# Mutating a nanobody against a SecDF P1 head subdomain

The site on this target, a SecDF P1 head subdomain domain-containing protein from Myxococcia, poses a problem of mixed chemistry. Its strands present nonpolar side chains alongside acidic and basic ones, so a binder must cover greasy surface while finding partners for the charges it buries. The binder is a 117-residue nanobody (VHH), numbered sequentially rather than by an antibody scheme. Nothing here is assayed: all structures and effects on binding are model predictions.

Target sequence: MSPRFRSFALRLVSTNPKAQRFSSWESGEIFPLSSRILLSGRHLREVRLLPDVRTGRPLIHLALRAGAKRRFALMTRRHKGRILAIVVGGKVVLAAPIYAQITSGILRIRLQKTQHIRRVYALITGR

Starting nanobody: QVQLQESGGGLVQPGGSLRLSCAASGFTFRIWRQRWYRQAPGEEREFVAFINVRLGRTNYADSVKGRFTISRDNGKNTLYLQMNSLKPEDTAVYFCVADVDLDNESWGQGTQVTVSS

Computed backbone of the complex, before any changes:
């Protein structure tokens, strides 16, 4: 049986300033996000805590399932210039513009507080 | 790739001011957001301020709000942090961060700020 992941949603930053607003985990930066969830925990194949090879600090490695990998590649091509946001536990853990189509199916979450990275990991994995 | 170099740190008395600079070089036109973080001895890095050039927003950690101002000179690719009314608890190494895309954030090496009587 494949692992079950939860509390994870990928959304676009909305151009409508009245869209529901989410704050980021560490900075409190506010993002109006589209209500459409583009990817959820069911699209994840693997969630791991790994050392960042450049810094040695922990990061969360997310791998998409094969079908979701293709869907994400198409979405990132369609939405070039938009800002993606990853939401975990109702807060933004990552936001960044889409400059090119993303085909790897890999996402990485970096937070500076160990308490935050461990809490985010626990929310995604249900531990 | 973006390279960052902080400067402007030093020793200052409580109530004093410092202005930190962070010069960016390399592939700088893709920078959409910059941040300041700080790290006191024995502590983890903590958020200080961000400037989001794409969305036109700035904000600050509660502990520095009203005392610190983040700004950016886009023509010079230089980020600033004006620090006023400094307190001993502001003592830390200050880092600038440049955000480019999902897998591309760059950190400077840091500049020491010491607030001591």
């Amino acid at each position: 049986m494949s692992p079950r992941f939860r509390s994870f949603a990928l959304r676009l930053v909305s151009t409508n300033p009245k869209a529901q607003r989410f704050s980021s985990w560490e900075s409190g930066e506010i993002f109006p996000l589209s209500s459409r969830i583009l990817l959820s925990g069911r699209h994840l194949r693997e969630v791991r805590l790994l050392p960042d090879v450049r810094t040695g600090r922990p990061l969360i490695h997310l791998a998409l399932r094969a079908g979701a990998k293709r869907r994400f590649a198409l979405m990132t091509r369609r939405h070039k210039g938009r800002i993606l946001a990853i939401v975990v536990g109702g807060k933004v853990v990552l936001a960044a513009p889409i400059y090119a189509q993303i085909t790897s199916g890999i996402l990485r979450i970096r937070l500076q507080k160990t308490q935050h990275i461990r809490r985010v990991y626990a929310l995604i994995t249900g531990r | 790739q973006v390279q960052l170099q902080e400067s402007g740190g030093g020793l200052v008395q409580p109530g004093g001011s410092l202005r930190l600079s962070c010069a960016a070089s390399g592939f700088t036109f893709r920078i959409w957001r910059q941040r300041w973080y700080r790290q006191a001895p024995g502590e983890e890095r903590e958020f200080v301020a961000f400037i989001n050039v794409r969305l036109g927003r700035t904000n600050y950690a509660d502990s520095v709000k009203g005392r610190f101002t983040i700004s950016r000179d886009n023509g010079k690719n230089t980020l600033y942090l004006q620090m006023n009314s400094l307190k001993p608890e502001d003592t830390a190494v200050y880092f600038c961060v440049a955000d480019v895309d999902l897998d591309n954030e760059s950190w400077g090496q840091g500049t020491q700020v010491t607030v001591s009587s």

## 1. R33Y

With R33Y, the binder is predicted to bind far less tightly than the starting design. R33, in CDR1, forms a salt bridge with target E29, a strand residue. Tyrosine cannot supply the positive charge, which may be why the mutant has no reliable pose.

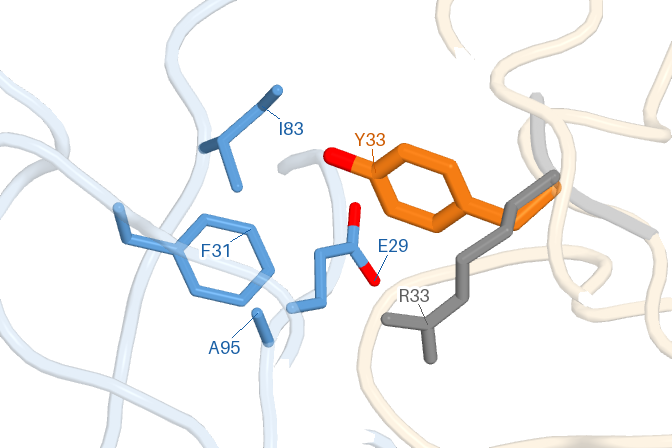
R33Y laid onto the earlier pose near target E29, F31, I83 and A95, with the old side chain gray, the new one orange and target residues blue. Dashes in these pictures mark polar contacts in a single prediction; the text counts only contacts that most of the models share.

## 2. N52L

The N52L mutant's predicted affinity sinks far below that of the starting design. N52, in CDR2, hydrogen-bonds to the same target E29. Leucine replaces a planar amide with a branched hydrocarbon, probably a poor match in both shape and polarity, and the model cannot place the binder with confidence.

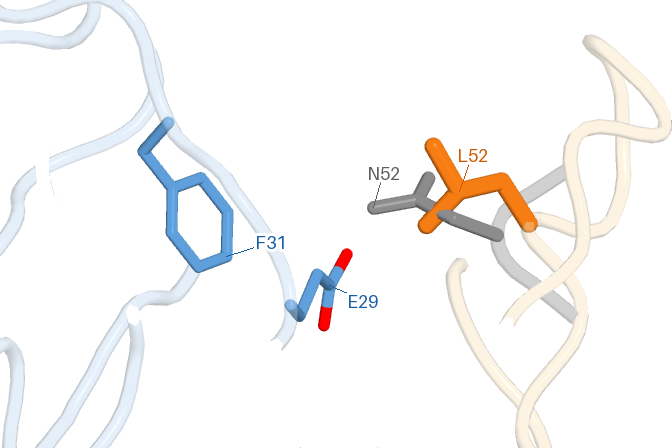
N52L laid onto the earlier pose near target E29 and F31.

## 3. R54F+V100L+D103E

According to the prediction, R54F+V100L+D103E binds far worse than the starting design. In CDR2, binder R54 hydrogen-bonds to the backbone of target G81 and lies against I83. In CDR3, V100 grazes target P97 and Y99, while D103 pairs with target R108. No dependable pose emerges. Phenylalanine's inability to donate a hydrogen bond is a plausible cause, but the mutations are not separated.

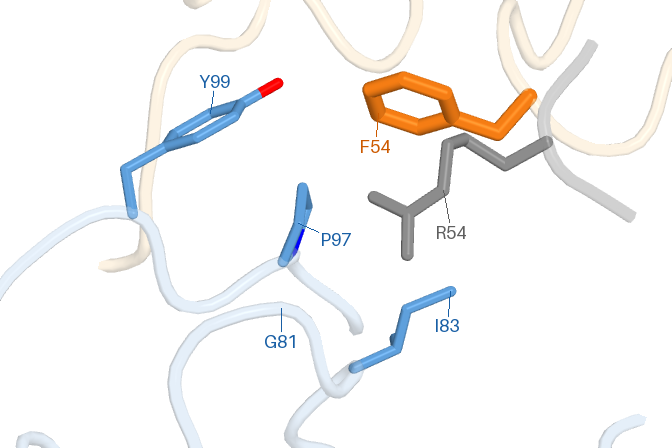
R54F with target G81, I83, P97 and Y99.

## 4. Q34E

Relative to the starting design, Q34E strengthens the predicted association. Neither residue at this CDR1 position makes a lasting target contact. The gains appear in CDR3, where binder L102 reaches target I102 and D103 adds a salt bridge to target R110. The effect seems indirect, perhaps through loop positioning or attraction to an arginine-rich target. Q34E is carried forward.

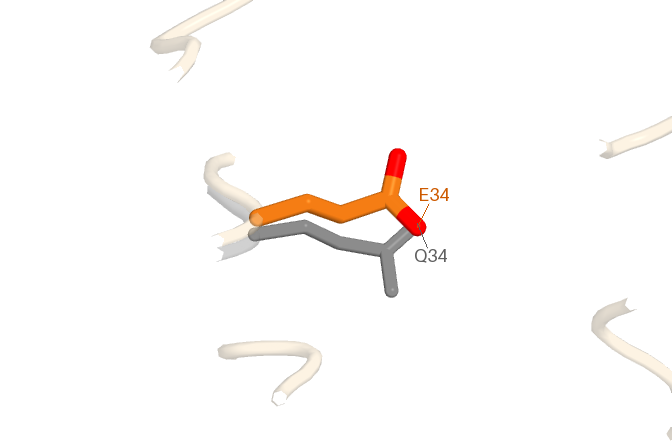
Q34E, with no target residue close enough to be drawn.

## 5. R33E

The R33E mutant's computed affinity is far lower than that of the best design so far, which now carries Q34E. The salt bridge to target E29 gives way to a likely repulsion between carboxylates, and the pose becomes uncertain.

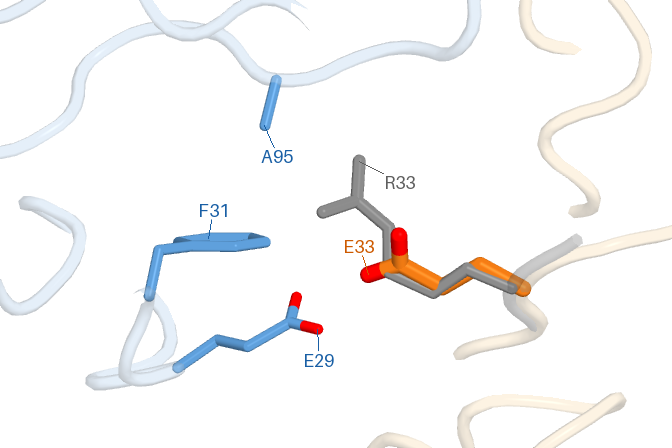
R33E laid onto the earlier pose near target E29, F31 and A95.

## 6. R33S

With R33S, the modelled binder appears to bind far less tightly than the best design so far, again without a reliable pose. Serine is small and neutral, so neither crowding nor repulsion is a likely explanation. What tyrosine, glutamate and serine all lack is arginine's positive charge opposite target E29.

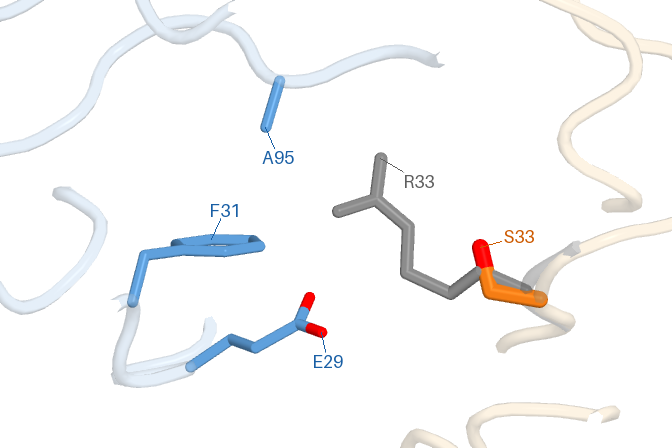
R33S laid onto the earlier pose near target E29, F31 and A95.

## 7. R30V+W32M+E105Q

The predicted affinity of R30V+W32M+E105Q falls far below that of the best design so far. In CDR1, R30 rests against target Y99 and makes a backbone hydrogen bond to it, while W32 covers target F31, I83, A95, A96 and P97. Neither replacement keeps a steady contact. CDR3 position 105 only brushes the target, before and after.

Binder R54 and L55 also lose their contacts, and new ones from R33 and D103 evidently do not compensate. A flexible methionine is probably a poor substitute for the broad indole ring, although R30V may share the responsibility.

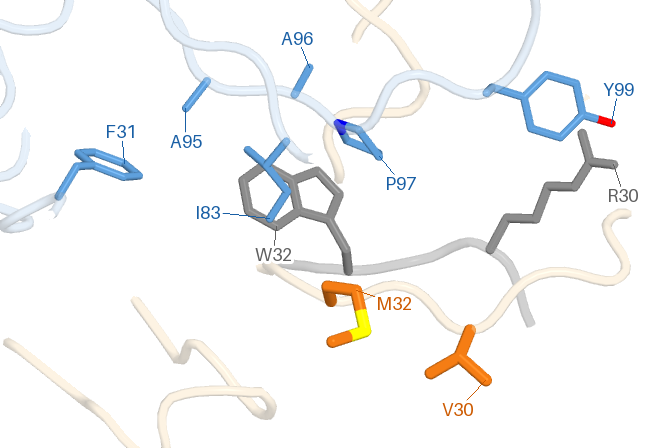
W32M and R30V with target F31, I83, A95, A96, P97 and Y99.

## 8. F50H+N52T+D101R

By the prediction, F50H+N52T+D101R binds far worse than the best design so far. In CDR2, F50 lies against target S27 and E29, and N52 hydrogen-bonds to E29. In CDR3, D101 contacts target Y99. The mutant has no trustworthy pose, and either the altered surroundings of E29 or the charge reversal beside Y99 could account for that.

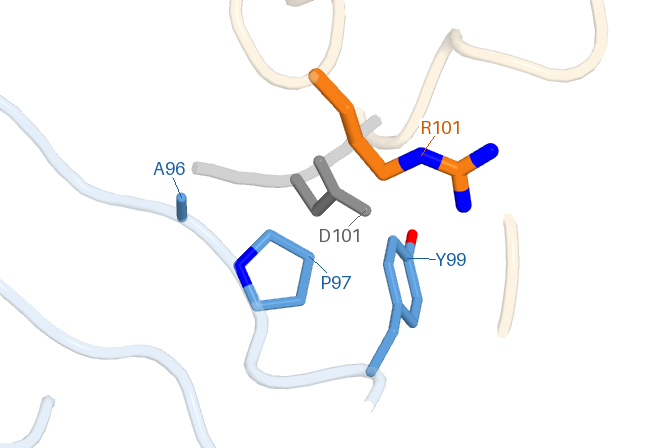
D101R with target A96, P97 and Y99.

## 9. F50V+V100L+D103E

Relative to the best design so far, F50V+V100L+D103E strengthens the predicted association. The smaller V50 keeps its contact with target E29 but leaves S27, and binder N59 gains hydrogen bonds to the backbone of target S27 and G28. Removing the ring may let CDR2 settle closer to that strand. E103 retains the salt bridges to target R108 and R110, L100 only skims P97 and Y99, and binder L55 loses a contact with I83.

All three mutations are carried forward, with no individual credit. Because V100L and D103E also occur in mutant 3, R54F becomes the likelier cause of that loss, though the backgrounds differ.

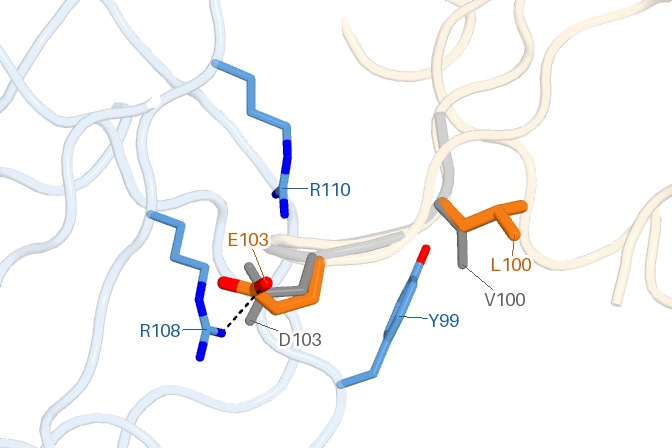
D103E and V100L with target Y99, R108 and R110.

## 10. V53L+R57T+N104H

The computed affinity of V53L+R57T+N104H is higher than that of the best design so far. None of the new residues, in CDR2 or CDR3, touches the target persistently. However, binder R57 sits close to target R21, and threonine removes that pairing of like charges. Relief of repulsion is a reasonable inference, though R57T is not tested alone. All three are carried forward.

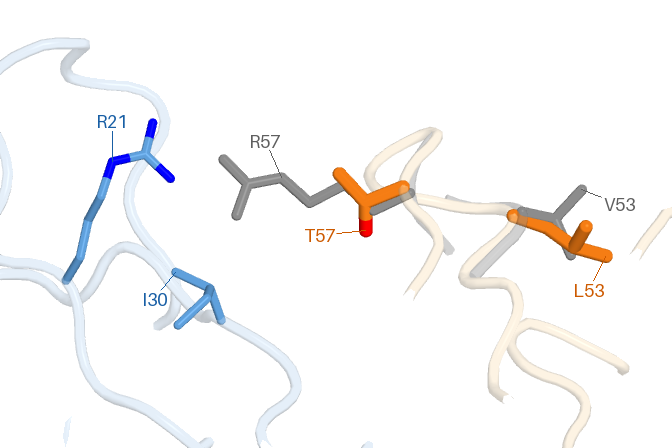
R57T and V53L with target R21 and I30.

## 11. V50F+R54F+H104N

With V50F+R54F+H104N, the binder is expected to bind far less tightly than the best design so far. Two of these mutations restore starting residues: F50 still contacts target E29, and N104 stays clear of the target. F54 keeps the contact with target I83 but cannot hydrogen-bond to G81. Binder W32 also leaves target F31, and N59 loses its bond to S27. R54F is again suspect, but the reversions may contribute.

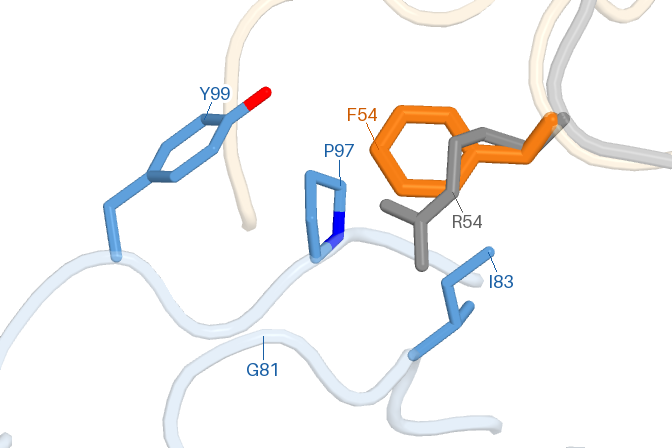
R54F with target G81, I83, P97 and Y99.

## 12. E105D

The E105D mutant's predicted affinity stays about level with that of the best design so far. In CDR3, E105 makes only glancing contact with target Q112, whereas D105 forms a salt bridge with the target's R54. A peripheral ion pair may gain little over the same charges solvated by water. E105 is retained.

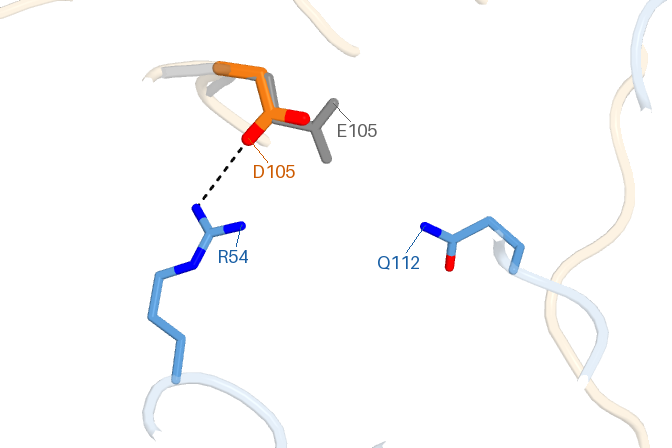
E105D with target R54 and Q112.

## 13. N52T

According to the prediction, N52T binds far worse than the best design so far, even though threonine still hydrogen-bonds to target E29. The losses lie nearby: binder W32 and L55 leave target F31, and binder R54 loses its bond to G81. The shorter, β-branched side chain may reach E29 only by shifting the loops. Together with N52L, this suggests that asparagine's geometry matters as well as its polarity.

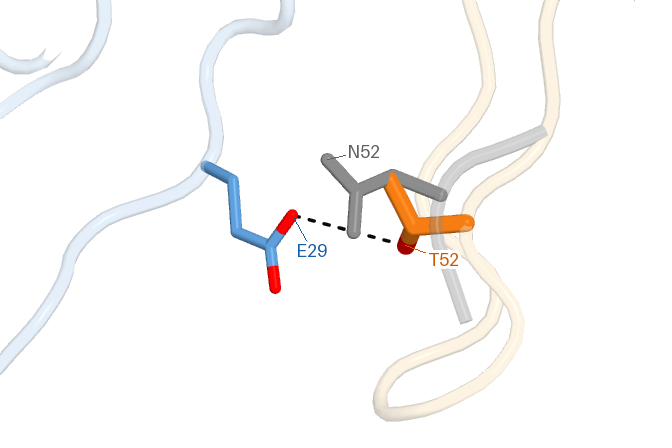
N52T near target E29, with the old binder laid onto the new pose.

## 14. L55I+L100I+L102N

Relative to the best design so far, L55I+L100I+L102N greatly weakens the predicted association. In CDR2, L55 sits against target F31, whereas I55 only grazes V13, F31 and P32. In CDR3, N102 keeps leucine's contact with target L94 but loses A96. New hydrogen bonds, from N102 to the backbone of target R108 and a backbone bond between I100 and target Y99, apparently do not repay the lost nonpolar packing. The share of each mutation is unresolved.

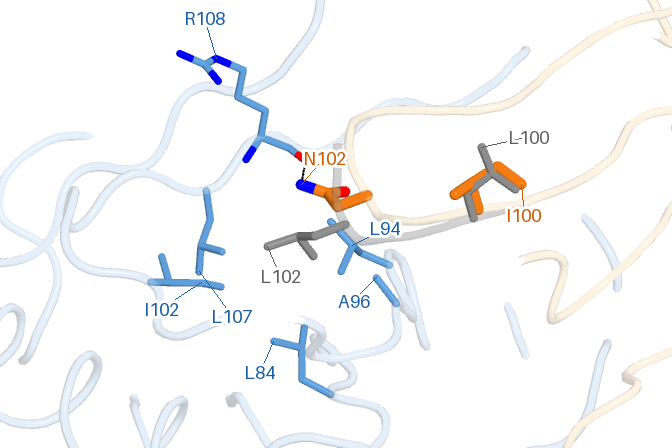
L102N and L100I with target L84, L94, A96, I102, L107 and R108.

## 15. D101N

The D101N mutant's computed affinity is about the same as that of the best design so far. Asparagine lies against target Y99 just as aspartate does, suggesting that this CDR3 contact does not need a negative charge. D101 is retained.

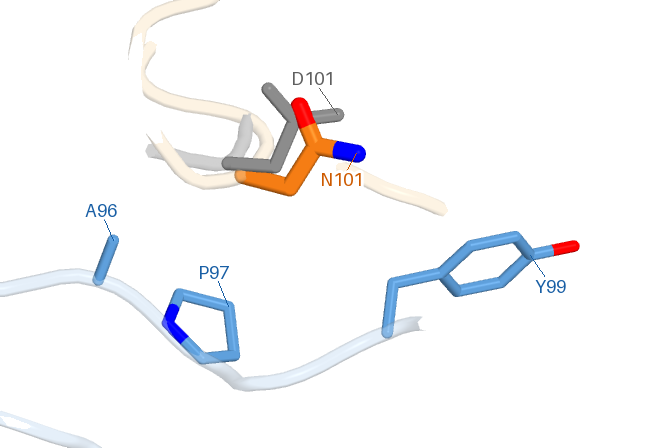
D101N with target A96, P97 and Y99.

## 16. F29S+R33E+E34M

With F29S+R33E+E34M, the modelled binder appears to bind far less tightly than the best design so far and has no reliable pose. Binder F29 and E34, both in CDR1, make no steady target contact, but R33 pairs with target E29. R33E alone has a similar effect in mutant 5, so it could explain this result by itself.

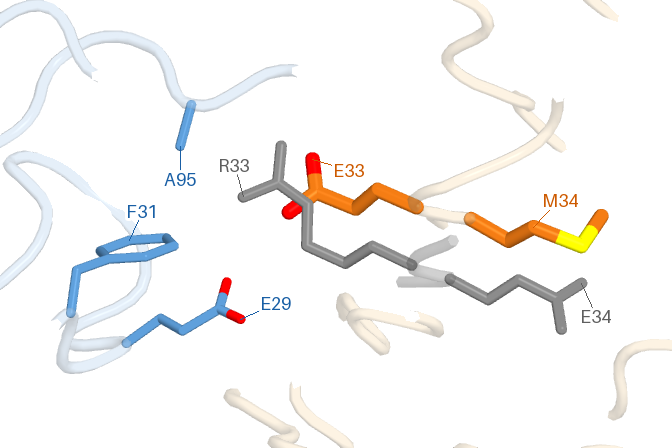
R33E and E34M with target E29, F31 and A95.

## The best design and what the target favors

The best design overall is mutant 10, which carries Q34E+F50V+V53L+R57T+V100L+D103E+N104H. It is predicted to bind far better than the starting nanobody, and its interface is modelled with confidence.

Final nanobody: QVQLQESGGGLVQPGGSLRLSCAASGFTFRIWRERWYRQAPGEEREFVAVINLRLGTTNYADSVKGRFTISRDNGKNTLYLQMNSLKPEDTAVYFCVADLDLEHESWGQGTQVTVSS

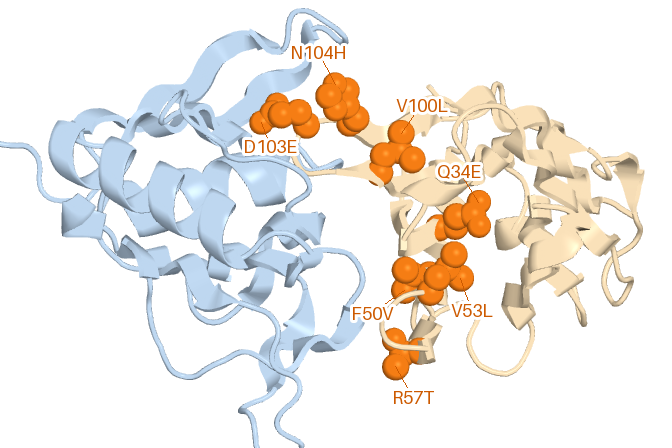
The final complex, with the target pale blue, the binder pale orange and side chains that differ from the start as orange spheres.

The predictions most clearly favor arginine at binder position 33 and asparagine at 52, both serving target E29. Combined mutants further suggest a broad aromatic at 32 over the patch around target F31, I83 and P97, leucines at 55 and 102 against nonpolar strand residues, and arginine at 54 to reach the G81 backbone. Binder R30 rests on target Y99, and an acid at 103 pairs with target R108 and R110. Framework residues Y37, E44, F47 and W107 also touch the target but are untested.

The favored design also has glutamate at 34, a compact residue at 50 and a neutral one at 57, while positions 101 and 105 tolerate conservative changes. The predictions disfavor disturbing the partners of target E29, trading nonpolar packing for extra hydrogen bonds and, more tentatively, placing positive charge beside target R21.